Interviewer: The target is a nucleotidyltransferase domain-containing protein from Bacteria.
Target sequence: MKIHGATKTELNKILKRVIDAYQPEKIILFGSYAYGKPDSDSDLDLLIIKKTSDRFIDRWINIRQIVSDPKRSIPFDPIVLTPEEIEERLAMGDQFVEEIIKKGEVLYAA
Starting binder, a nanobody numbered sequentially along its chain: EVQLVESGGGLVQAGESLRLSCAASGSIFRIYEWGWYRQPPGKQREGVAAIFKYGFIEYAESVKGRFAISKANAKNTVYLQMNSLRPEDTAVYYCKVLRRDTDYWGQGTQVTVSS

Folding the sequences together gives this model.
């Protein structure tokens, strides 16, 4: 984990809001902050695993409303997948999802 | 800032096709979503199709199998291919990008489908 200072403060705020309001199964940090070389322009990349029947776009809208903060300057792009969608992608050999599962940092598990 | 210009709207007959384009300019890095939304007459704006960062794509149920979203990264342009158009597809179609935490909207392009 390569998260410090103001970025860690923002991550903790996002985590608290998501856990409290959305109650996901798991949250995984990926990308440069988890296994890359982060800099001041790096995205805060989170995979949120949640059992839901909601459409993909509605999950994203919900998370955005939950963590809405007009003062946030750190780029944030949540991805919400169901456990079944994770399994499907892994069965198809989706390298992006494989990398997150293999190398990502679990920040929360229910 | 991001500027978006939609084009390709028009008047067509039911069953015909149209292709909408949305060209993005300005600060176009870190775009998390390229989306098409529409506002039918007298109704709320609704999502139609989106490409998310990392290649995830989603369609509204009412357009699945008829509409296809695609992106030409070299041109910073997103397309919506609309096939088998119906009168209920009549709406102003808007392009949207989500850059960082900010939504940027185009001015919209009218699509009118007559029976």
């Amino acid at each position: 984990m390569k998260i410090h200072g103001a970025t860690k403060t923002e991550l903790n705020k996002i985590l608290k809001r998501v856990i409290d309001a959305y109650q996901p199964e798991k949250i995984i940090l990926f990308g440069s902050y988890a296994y890359g070389k982060p800099d001041s322009d790096s995205d805060l990349d989170l995979l949120i695993i949640k059992k839901t029947s909601d459409r993909f776009i509605d999950r994203w809208i919900n998370i955005r409303q939950i963590v809405s903060d007009p003062k946030r300057s750190i780029p944030f792009d949540p991805i919400v997948l169901t456990p079944e969608e994770i399994e499907e992608r892994l069965a198809m050999g989706d390298q992006f999802v494989e990398e997150i599962i293999k190398k990502g940092e679990v920040l929360y598990a229910a | 800032e991001v500027q978006l210009v939609e084009s390709g709207g028009g008047l067509v007959q039911a069953g015909e096709s149209l292709r909408l384009s949305c060209a993005a300019s300005g600060s176009i890095f870190r775009i998390y979503e390229w989306g098409w939304y529409r506002q039918p007459p007298g109704k709320q704006r609704e999502g139609v199709a989106a490409i998310f960062k990392y290649g995830f794509i989603e369609y509204a149920e009412s357009v699945k199998g008829r509409f296809a979203i695609s992106k030409a990264n070299a041109k910073n342009t997103v397309y919506l291919q609309m096939n088998s158009l119906r009168p209920e597809d009549t709406a102003v179609y808007y392009c949207k990008v989500l850059r960082r935490d900010t939504d940027y909207w185009g001015q919209g392009t009218q699509v009118t489908v007559s029976s």
The structures and the verdicts on binding are all computed, and no experiment stands behind them. In trial 1, what does aspartate in place of Glu58, in CDR2, do to the binder's affinity for the target?

Designer: Raises it by a large margin, according to the prediction, so this mutation enters the reference. Glu58 only hydrogen-bonds to the backbone of the target's Phe56. Asp58 keeps that bond, forms a salt bridge with the target's Arg55, and touches Arg55, Phe56 and Ile57. The closer engagement with Arg55 probably helps, since the old side chain did not reach it.

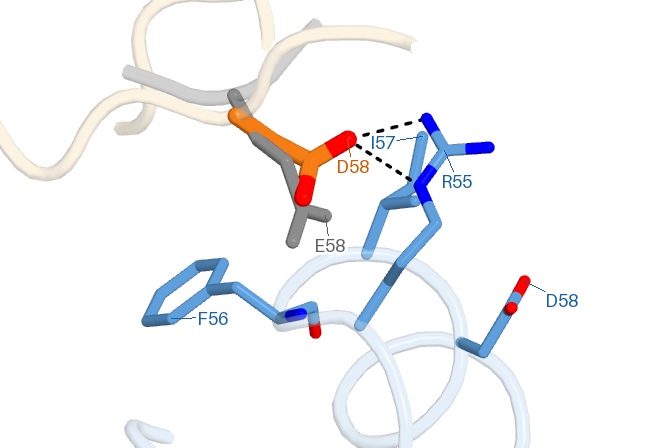
Aspartate in place of Glu58, with the old side chain in gray, the new one in orange, and the target's Arg55, Phe56, Ile57 and Asp58 in blue. Here and below, any dashes link polar atoms that lie close in one sampled model; the text goes by what most predictions agree on, which may be fewer bonds.

Interviewer: Trial 2 moves to CDR1, with arginine in place of Tyr32. Tag the variant with one of: better, worse, tie.

Designer: Worse, and far worse, by the computed ranking; the reference stays. Tyr32 hydrogen-bonds to the target's Asp43 and rests against Asp43 and Asp77. Arg32 forms a salt bridge with Asp43, bonds to the backbone of Phe76 and touches Trp60. Meanwhile, the binder's Asp101 loses its salt bridge with the target's Arg64. The new contacts look respectable, so they don't explain the size of the drop. One inference is that the charge fails to replace tyrosine's aromatic ring.

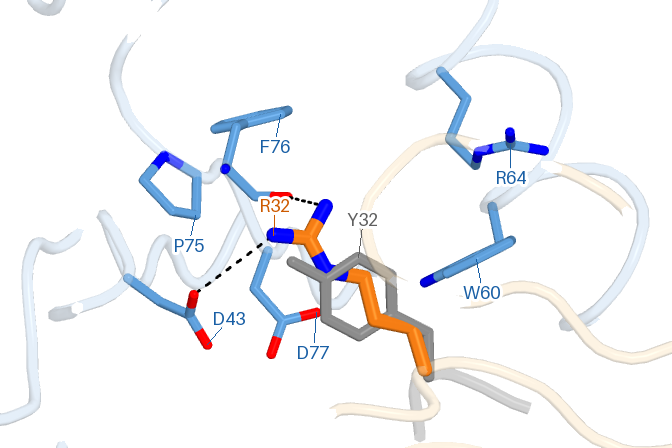
Arginine in place of Tyr32, beside the target's Asp43, Trp60, Arg64, Pro75, Phe76 and Asp77.

Interviewer: Trial 3 puts arginine in place of Lys53, in CDR2. What's that likely to do to binding?

Designer: Likely enhance it, the model says, and the mutation is carried forward. Lys53 forms salt bridges with the target's Asp43 and Asp45. Arg53 keeps both, adds one with Asp77, and lies against Asp43 and Asp77. Both residues are positive, but arginine's larger charged group may serve this cluster of acids better.

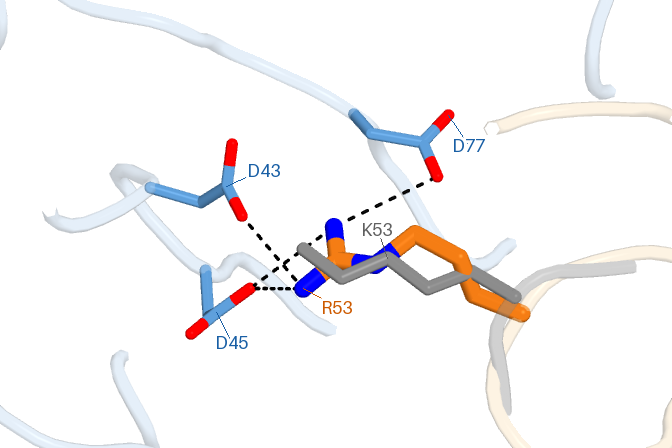
Arginine in place of Lys53, among the target's Asp43, Asp45 and Asp77.

Interviewer: Trial 4 combines three mutations: threonine in place of Ile28, phenylalanine in place of Tyr54, and valine in place of Leu98. What do they do to the binder's affinity for the target?

Designer: Raise it, as predicted, and all three join the reference. In CDR1, position 28 has no steady target contact before or after. In CDR2, Phe54 stays against the target's Phe30, Ile79 and Phe96 but gives up tyrosine's hydrogen bond to Asp45. In CDR3, Val98 still touches Trp60, as Leu98 did. Phe54 may suit its largely nonpolar surroundings, but the trial can't say which mutation earns the gain.

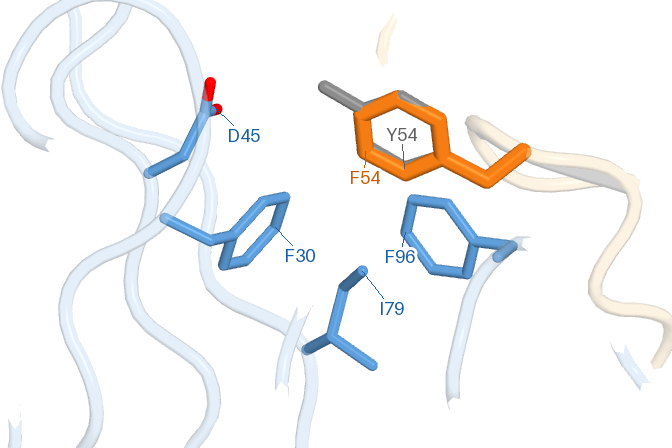
Phenylalanine in place of Tyr54, near the target's Phe30, Asp45, Ile79 and Phe96.

Interviewer: Trial 5 returns to arginine in place of Tyr32, now in the updated reference. Better, worse or tie?

Designer: Worse, again by a large predicted margin, and the reference is unchanged. Tyr32 hydrogen-bonds to the target's Asp43 and lies against Asp43, Phe76 and Asp77. Arg32 has a salt bridge with Asp43, a bond to Phe76's backbone and contact with Asp77. Around it, the binder's Arg100 loses contacts with the target's Arg64 and Pro75, and Asp103 replaces Asp101 as Arg64's salt-bridge partner. Losing the aromatic ring remains a plausible reason, not a proven one.

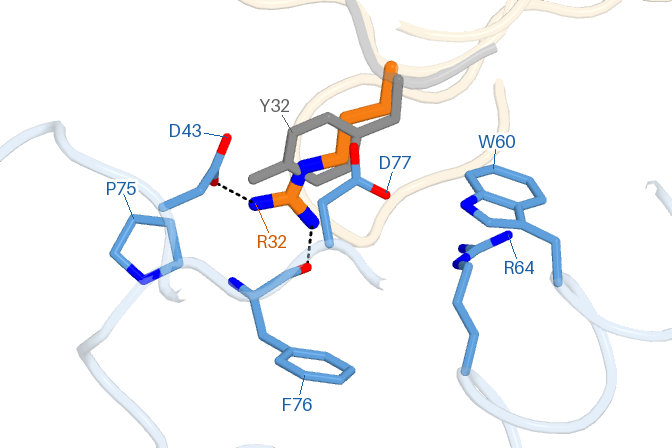
Arginine in place of Tyr32 in the updated reference, with the target's Asp43, Trp60, Arg64, Pro75, Phe76 and Asp77.

Interviewer: Trial 6 pairs two CDR1 mutations, asparagine in place of Arg30 and methionine in place of Glu33. What are they likely to do to binding?

Designer: Likely enhance it, on the computed evidence, and both are kept. Arg30 has a salt bridge with the target's Asp43, a bond to Asp41's backbone, and contact with Pro75. Asn30 keeps the backbone bond and makes a hydrogen bond to Asp43 in place of the salt bridge. Met33 touches Trp60, as Glu33 did. A nonpolar side chain should suit that tryptophan better than an acid, but the two mutations are not separated. Elsewhere, the binder's Arg100 gains a salt bridge with Asp41, while Asp101 loses its own with Arg64.

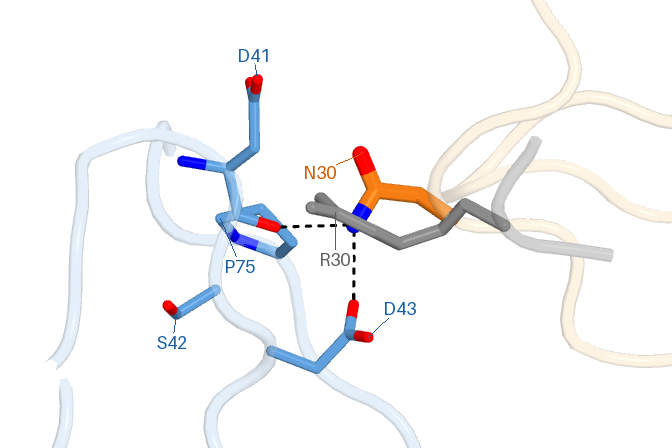
Asparagine in place of Arg30, near the target's Asp41, Ser42, Asp43 and Pro75.

Interviewer: In trial 7, what does leucine in place of Phe54 do to the binder's affinity for the target?

Designer: Lowers it, in the prediction, so Phe54 stays. Leu54 touches the same target residues, Phe30, Ile79 and Phe96, but the binder's neighboring Phe56 loses its contact with Phe96. Leucine is nonpolar too, so the missing aromatic ring is the likelier reason.

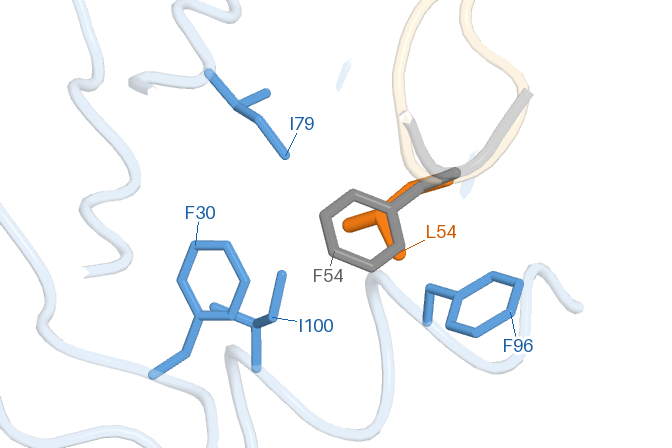
Leucine in place of Phe54, with the target's Phe30, Ile79, Phe96 and Ile100.

Interviewer: Trial 8 tries tyrosine in place of Phe52, also in CDR2. Better, worse or tie?

Designer: Worse, by the model's ranking, and the reference holds. Both side chains meet the target's Phe56, Ile57 and Trp60, so the contact list does not separate them. The added hydroxyl may be unwelcome in such a greasy setting.

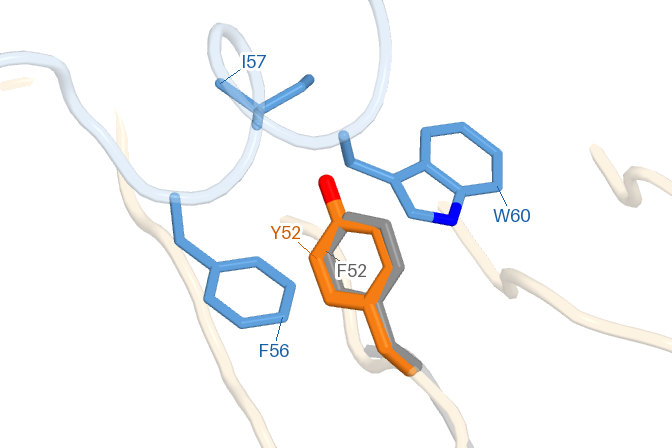
Tyrosine in place of Phe52, against the target's Phe56, Ile57 and Trp60.

Interviewer: Trial 9 places glutamine in place of Asp58. What's it likely to do to binding?

Designer: Likely nothing much; the predicted result is about level, and the reference keeps Asp58. Gln58 loses the salt bridge with the target's Arg55 but still touches Arg55 and Ile57, and it bonds to Phe56's backbone. The binder's Arg100 also swaps its salt bridge with Asp41 for a bond to Ser73's backbone. Apparently a full negative charge at 58 isn't essential, provided a polar side chain stays close to Arg55.

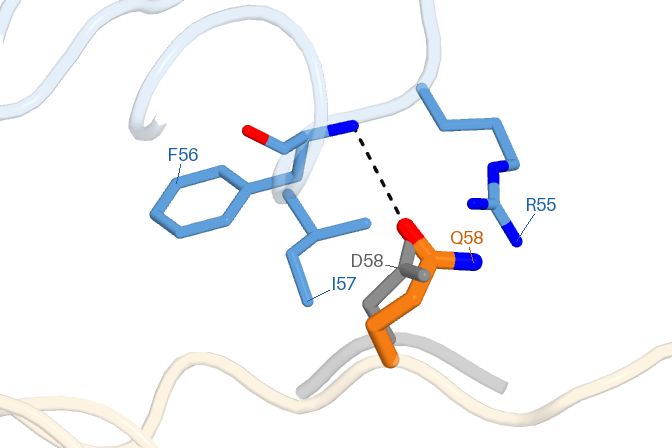
Glutamine in place of Asp58, beside the target's Arg55, Phe56 and Ile57.

Interviewer: Trial 10 joins lysine in place of Tyr32 with tryptophan in place of Phe54. What do they do to the binder's affinity for the target?

Designer: Lower it sharply, the prediction says, and neither is adopted. Lys32 has a salt bridge with the target's Asp43 and touches Asp77, but loses tyrosine's contacts with Phe76. Trp54 meets the same residues as Phe54. The binder's Asn30 also loses its bonds to Asp41 and Asp43. The loss of Tyr32 is a reasonable suspect, though the pair can't be untangled.

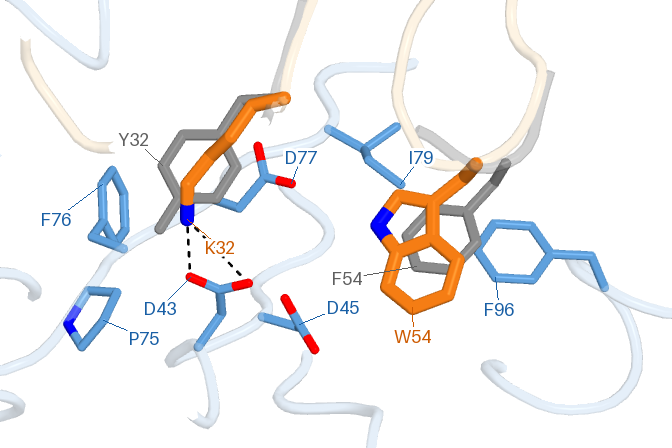
Lysine in place of Tyr32 and tryptophan in place of Phe54, with the target's Asp43, Asp45, Pro75, Phe76, Asp77, Ile79 and Phe96.

Interviewer: Trial 11 makes three mutations: isoleucine in place of Tyr32, histidine in place of Phe56, and methionine in place of Asp58. Better, worse or tie?

Designer: Worse, and computed to be far worse; the reference stays. Tyr32 and Asp58 make the contacts already described, while the binder's Phe56 sits among the target's Phe56, Ile79, Leu81, Arg89 and Phe96. The model can't place the replacements reliably, so there are no new contacts to explain the result or divide the blame.

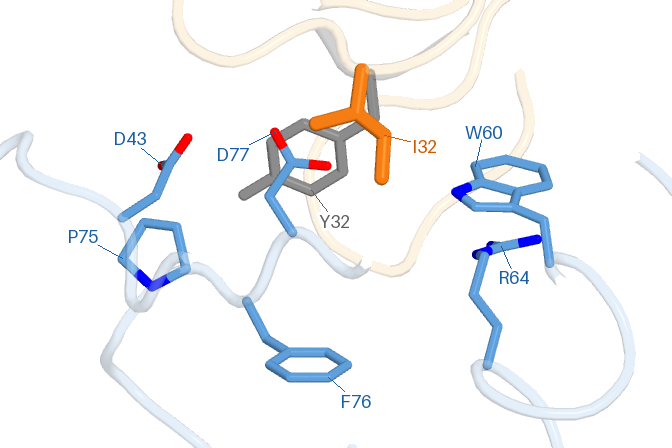
Isoleucine in place of Tyr32, near the target's Asp43, Trp60, Arg64, Pro75, Phe76 and Asp77.

Interviewer: Trial 12 has leucine in place of Tyr32, tyrosine in place of Arg53, and histidine in place of Asp58. What are they likely to do to binding?

Designer: Likely diminish it, by a large predicted margin, and none is kept. Tyr53 and Leu32 carry no charge, so Arg53's salt bridges with the target's Asp43, Asp45 and Asp77 have no ready substitute. That may contribute, but the modelled positions of the new side chains are again too uncertain to assign a cause.

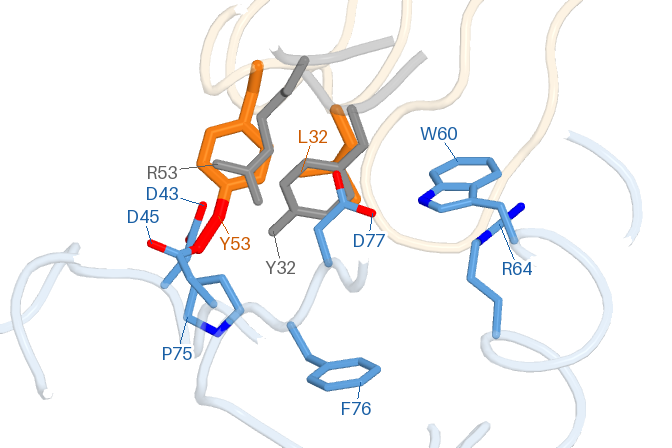
Tyrosine in place of Arg53 and leucine in place of Tyr32, with the target's Asp43, Asp45, Trp60, Arg64, Pro75, Phe76 and Asp77.

Interviewer: In trial 13, what does valine in place of Phe52 do to the binder's affinity for the target?

Designer: Lowers it greatly, as modelled, and Phe52 stays. Val52 still touches the target's Phe56 and Trp60 but no longer Ile57. The binder's Met33 and Ala50 pick up Ile57 instead, while Arg53 and Arg100 lose polar contacts with Asp77 and Asp41. Valine is probably too small to fill phenylalanine's place.

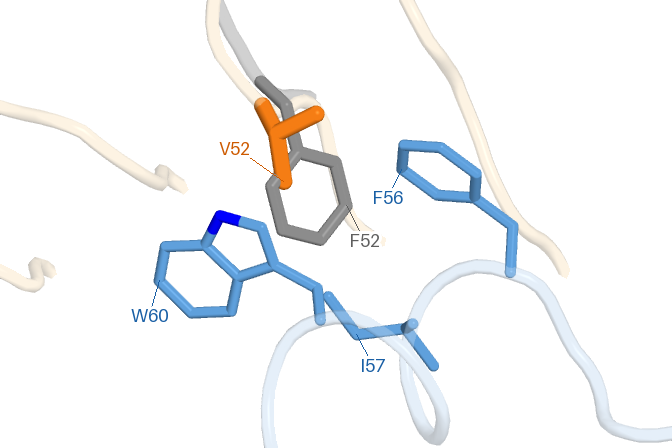
Valine in place of Phe52, beside the target's Phe56, Ile57 and Trp60.

Interviewer: Trial 14 combines arginine in place of Tyr32, methionine in place of Phe54, and alanine in place of Arg100, in CDR3. Better, worse or tie?

Designer: Worse, with a large predicted loss, so the reference is untouched. Arg32 keeps a salt bridge with the target's Asp43 but sits near the like-charged Arg64. Met54 reaches only Phe96, and Ala100 loses the salt bridge with Asp41. Each change could plausibly cost something, but the trial doesn't apportion the loss.

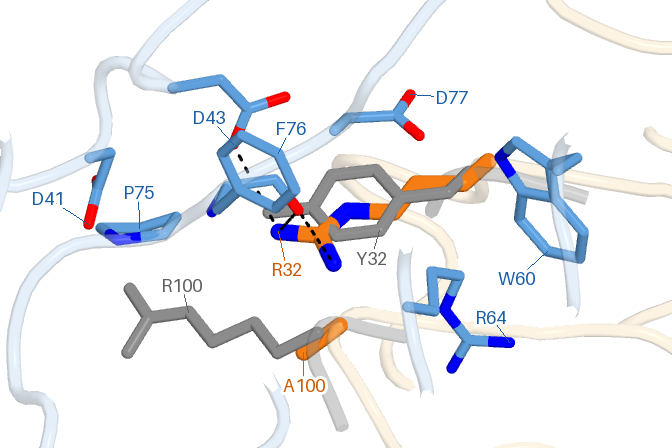
Arginine in place of Tyr32 and alanine in place of Arg100, near the target's Asp41, Asp43, Trp60, Arg64, Pro75, Phe76 and Asp77.

Interviewer: Trial 15 brings phenylalanine in place of Asn30, leucine in place of Phe52, and isoleucine in place of Val98. What are they likely to do to binding?

Designer: Likely diminish it, and strongly, by the computed ranking; all three are dropped. Phe30 touches the target's Asp41 and Pro75 but loses asparagine's hydrogen bonds to Asp41's backbone and Asp43. Leu52 and Ile98 meet the same residues as their predecessors. A nonpolar side chain facing acids is a poor match, which may explain part of the loss.

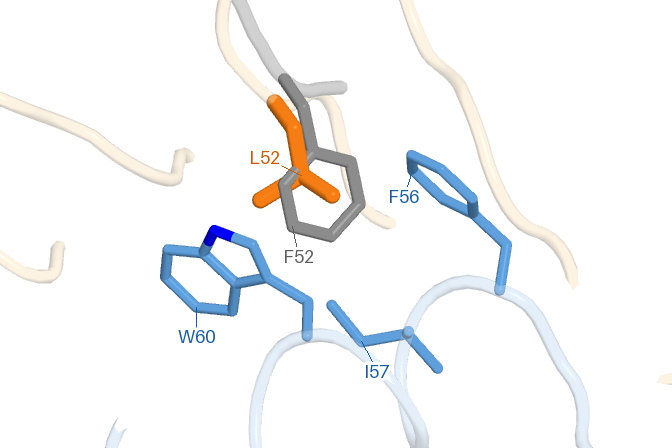
Leucine in place of Phe52, with the target's Phe56, Ile57 and Trp60.

Interviewer: Trial 16 tests arginine in place of Tyr32 alone in the current reference. What does it do to the binder's affinity for the target?

Designer: Lowers it, in the prediction, though less drastically than in the earlier trials of this mutation. The reference remains. Arg32 again pairs with the target's Asp43, bonds to Phe76's backbone and touches Asp77, but the binder's Asn30 loses its bonds to Asp41 and Asp43. That loss, along with the missing aromatic ring, may account for the result.

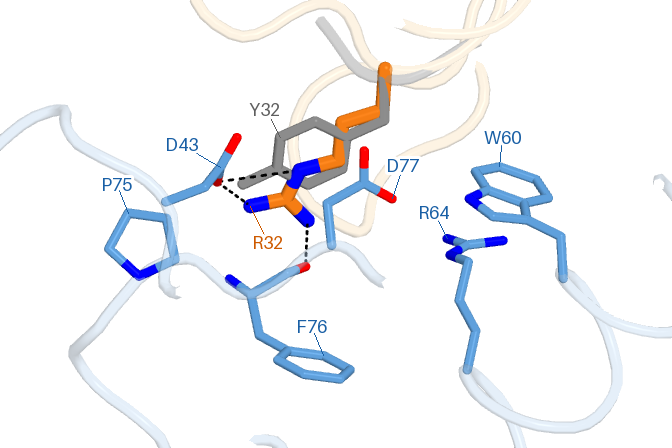
Arginine in place of Tyr32 in the current reference, near the target's Asp43, Trp60, Arg64, Pro75, Phe76 and Asp77.

Interviewer: Which design stands as the overall best?

Designer: The reference set in trial 6, predicted to be far better than the start. It carries Thr28, Asn30, Met33, Arg53, Phe54, Asp58 and Val98.
Final binder sequence: EVQLVESGGGLVQAGESLRLSCAASGSTFNIYMWGWYRQPPGKQREGVAAIFRFGFIDYAESVKGRFAISKANAKNTVYLQMNSLRPEDTAVYYCKVVRRDTDYWGQGTQVTVSS

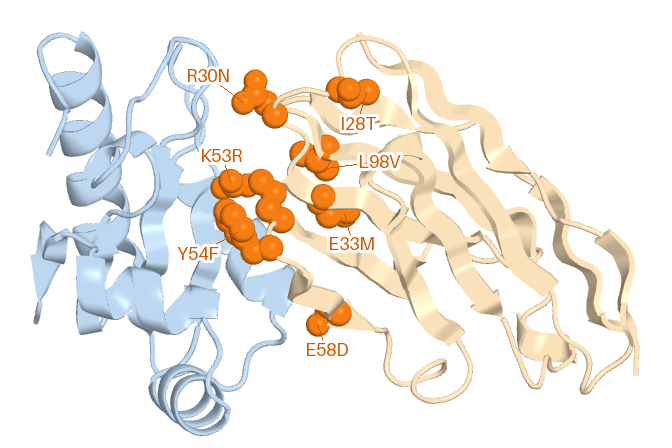
The whole final complex, with the target in pale blue, the binder in pale orange, and the side chains that differ from the start as orange spheres.

Interviewer: What does this target want from a binder?

Designer: The predictions favor aromatic side chains at three positions. Phe52 faces the target's Phe56, Ile57 and Trp60, where tyrosine and valine each do worse alone. Phe54 faces Phe30, Ile79 and Phe96, where leucine does worse. Tyr32 sits by Asp43, Phe76 and Asp77; arginine loses there every time, despite its salt bridge, so pairing charges isn't enough. The binder's Phe56 also lies in a largely nonpolar pocket, but its only replacement came alongside others.

Position 53 favors a positive charge facing Asp43, Asp45 and Asp77, with arginine ahead of lysine. Position 58 favors a polar side chain near Arg55: aspartate beats glutamate, and glutamine roughly matches aspartate. Asn30, Met33 and Val98 belong to combinations that improve the prediction, so their individual worth is less certain, as is that of Arg100, which pairs with Asp41.

What the predictions advise against is trading Tyr32 for a positive charge, shrinking Phe52 or adding a hydroxyl to it, and taking the aromatic ring from position 54. A similar list of contacts is no guarantee either, since several losing variants keep nearly all of theirs.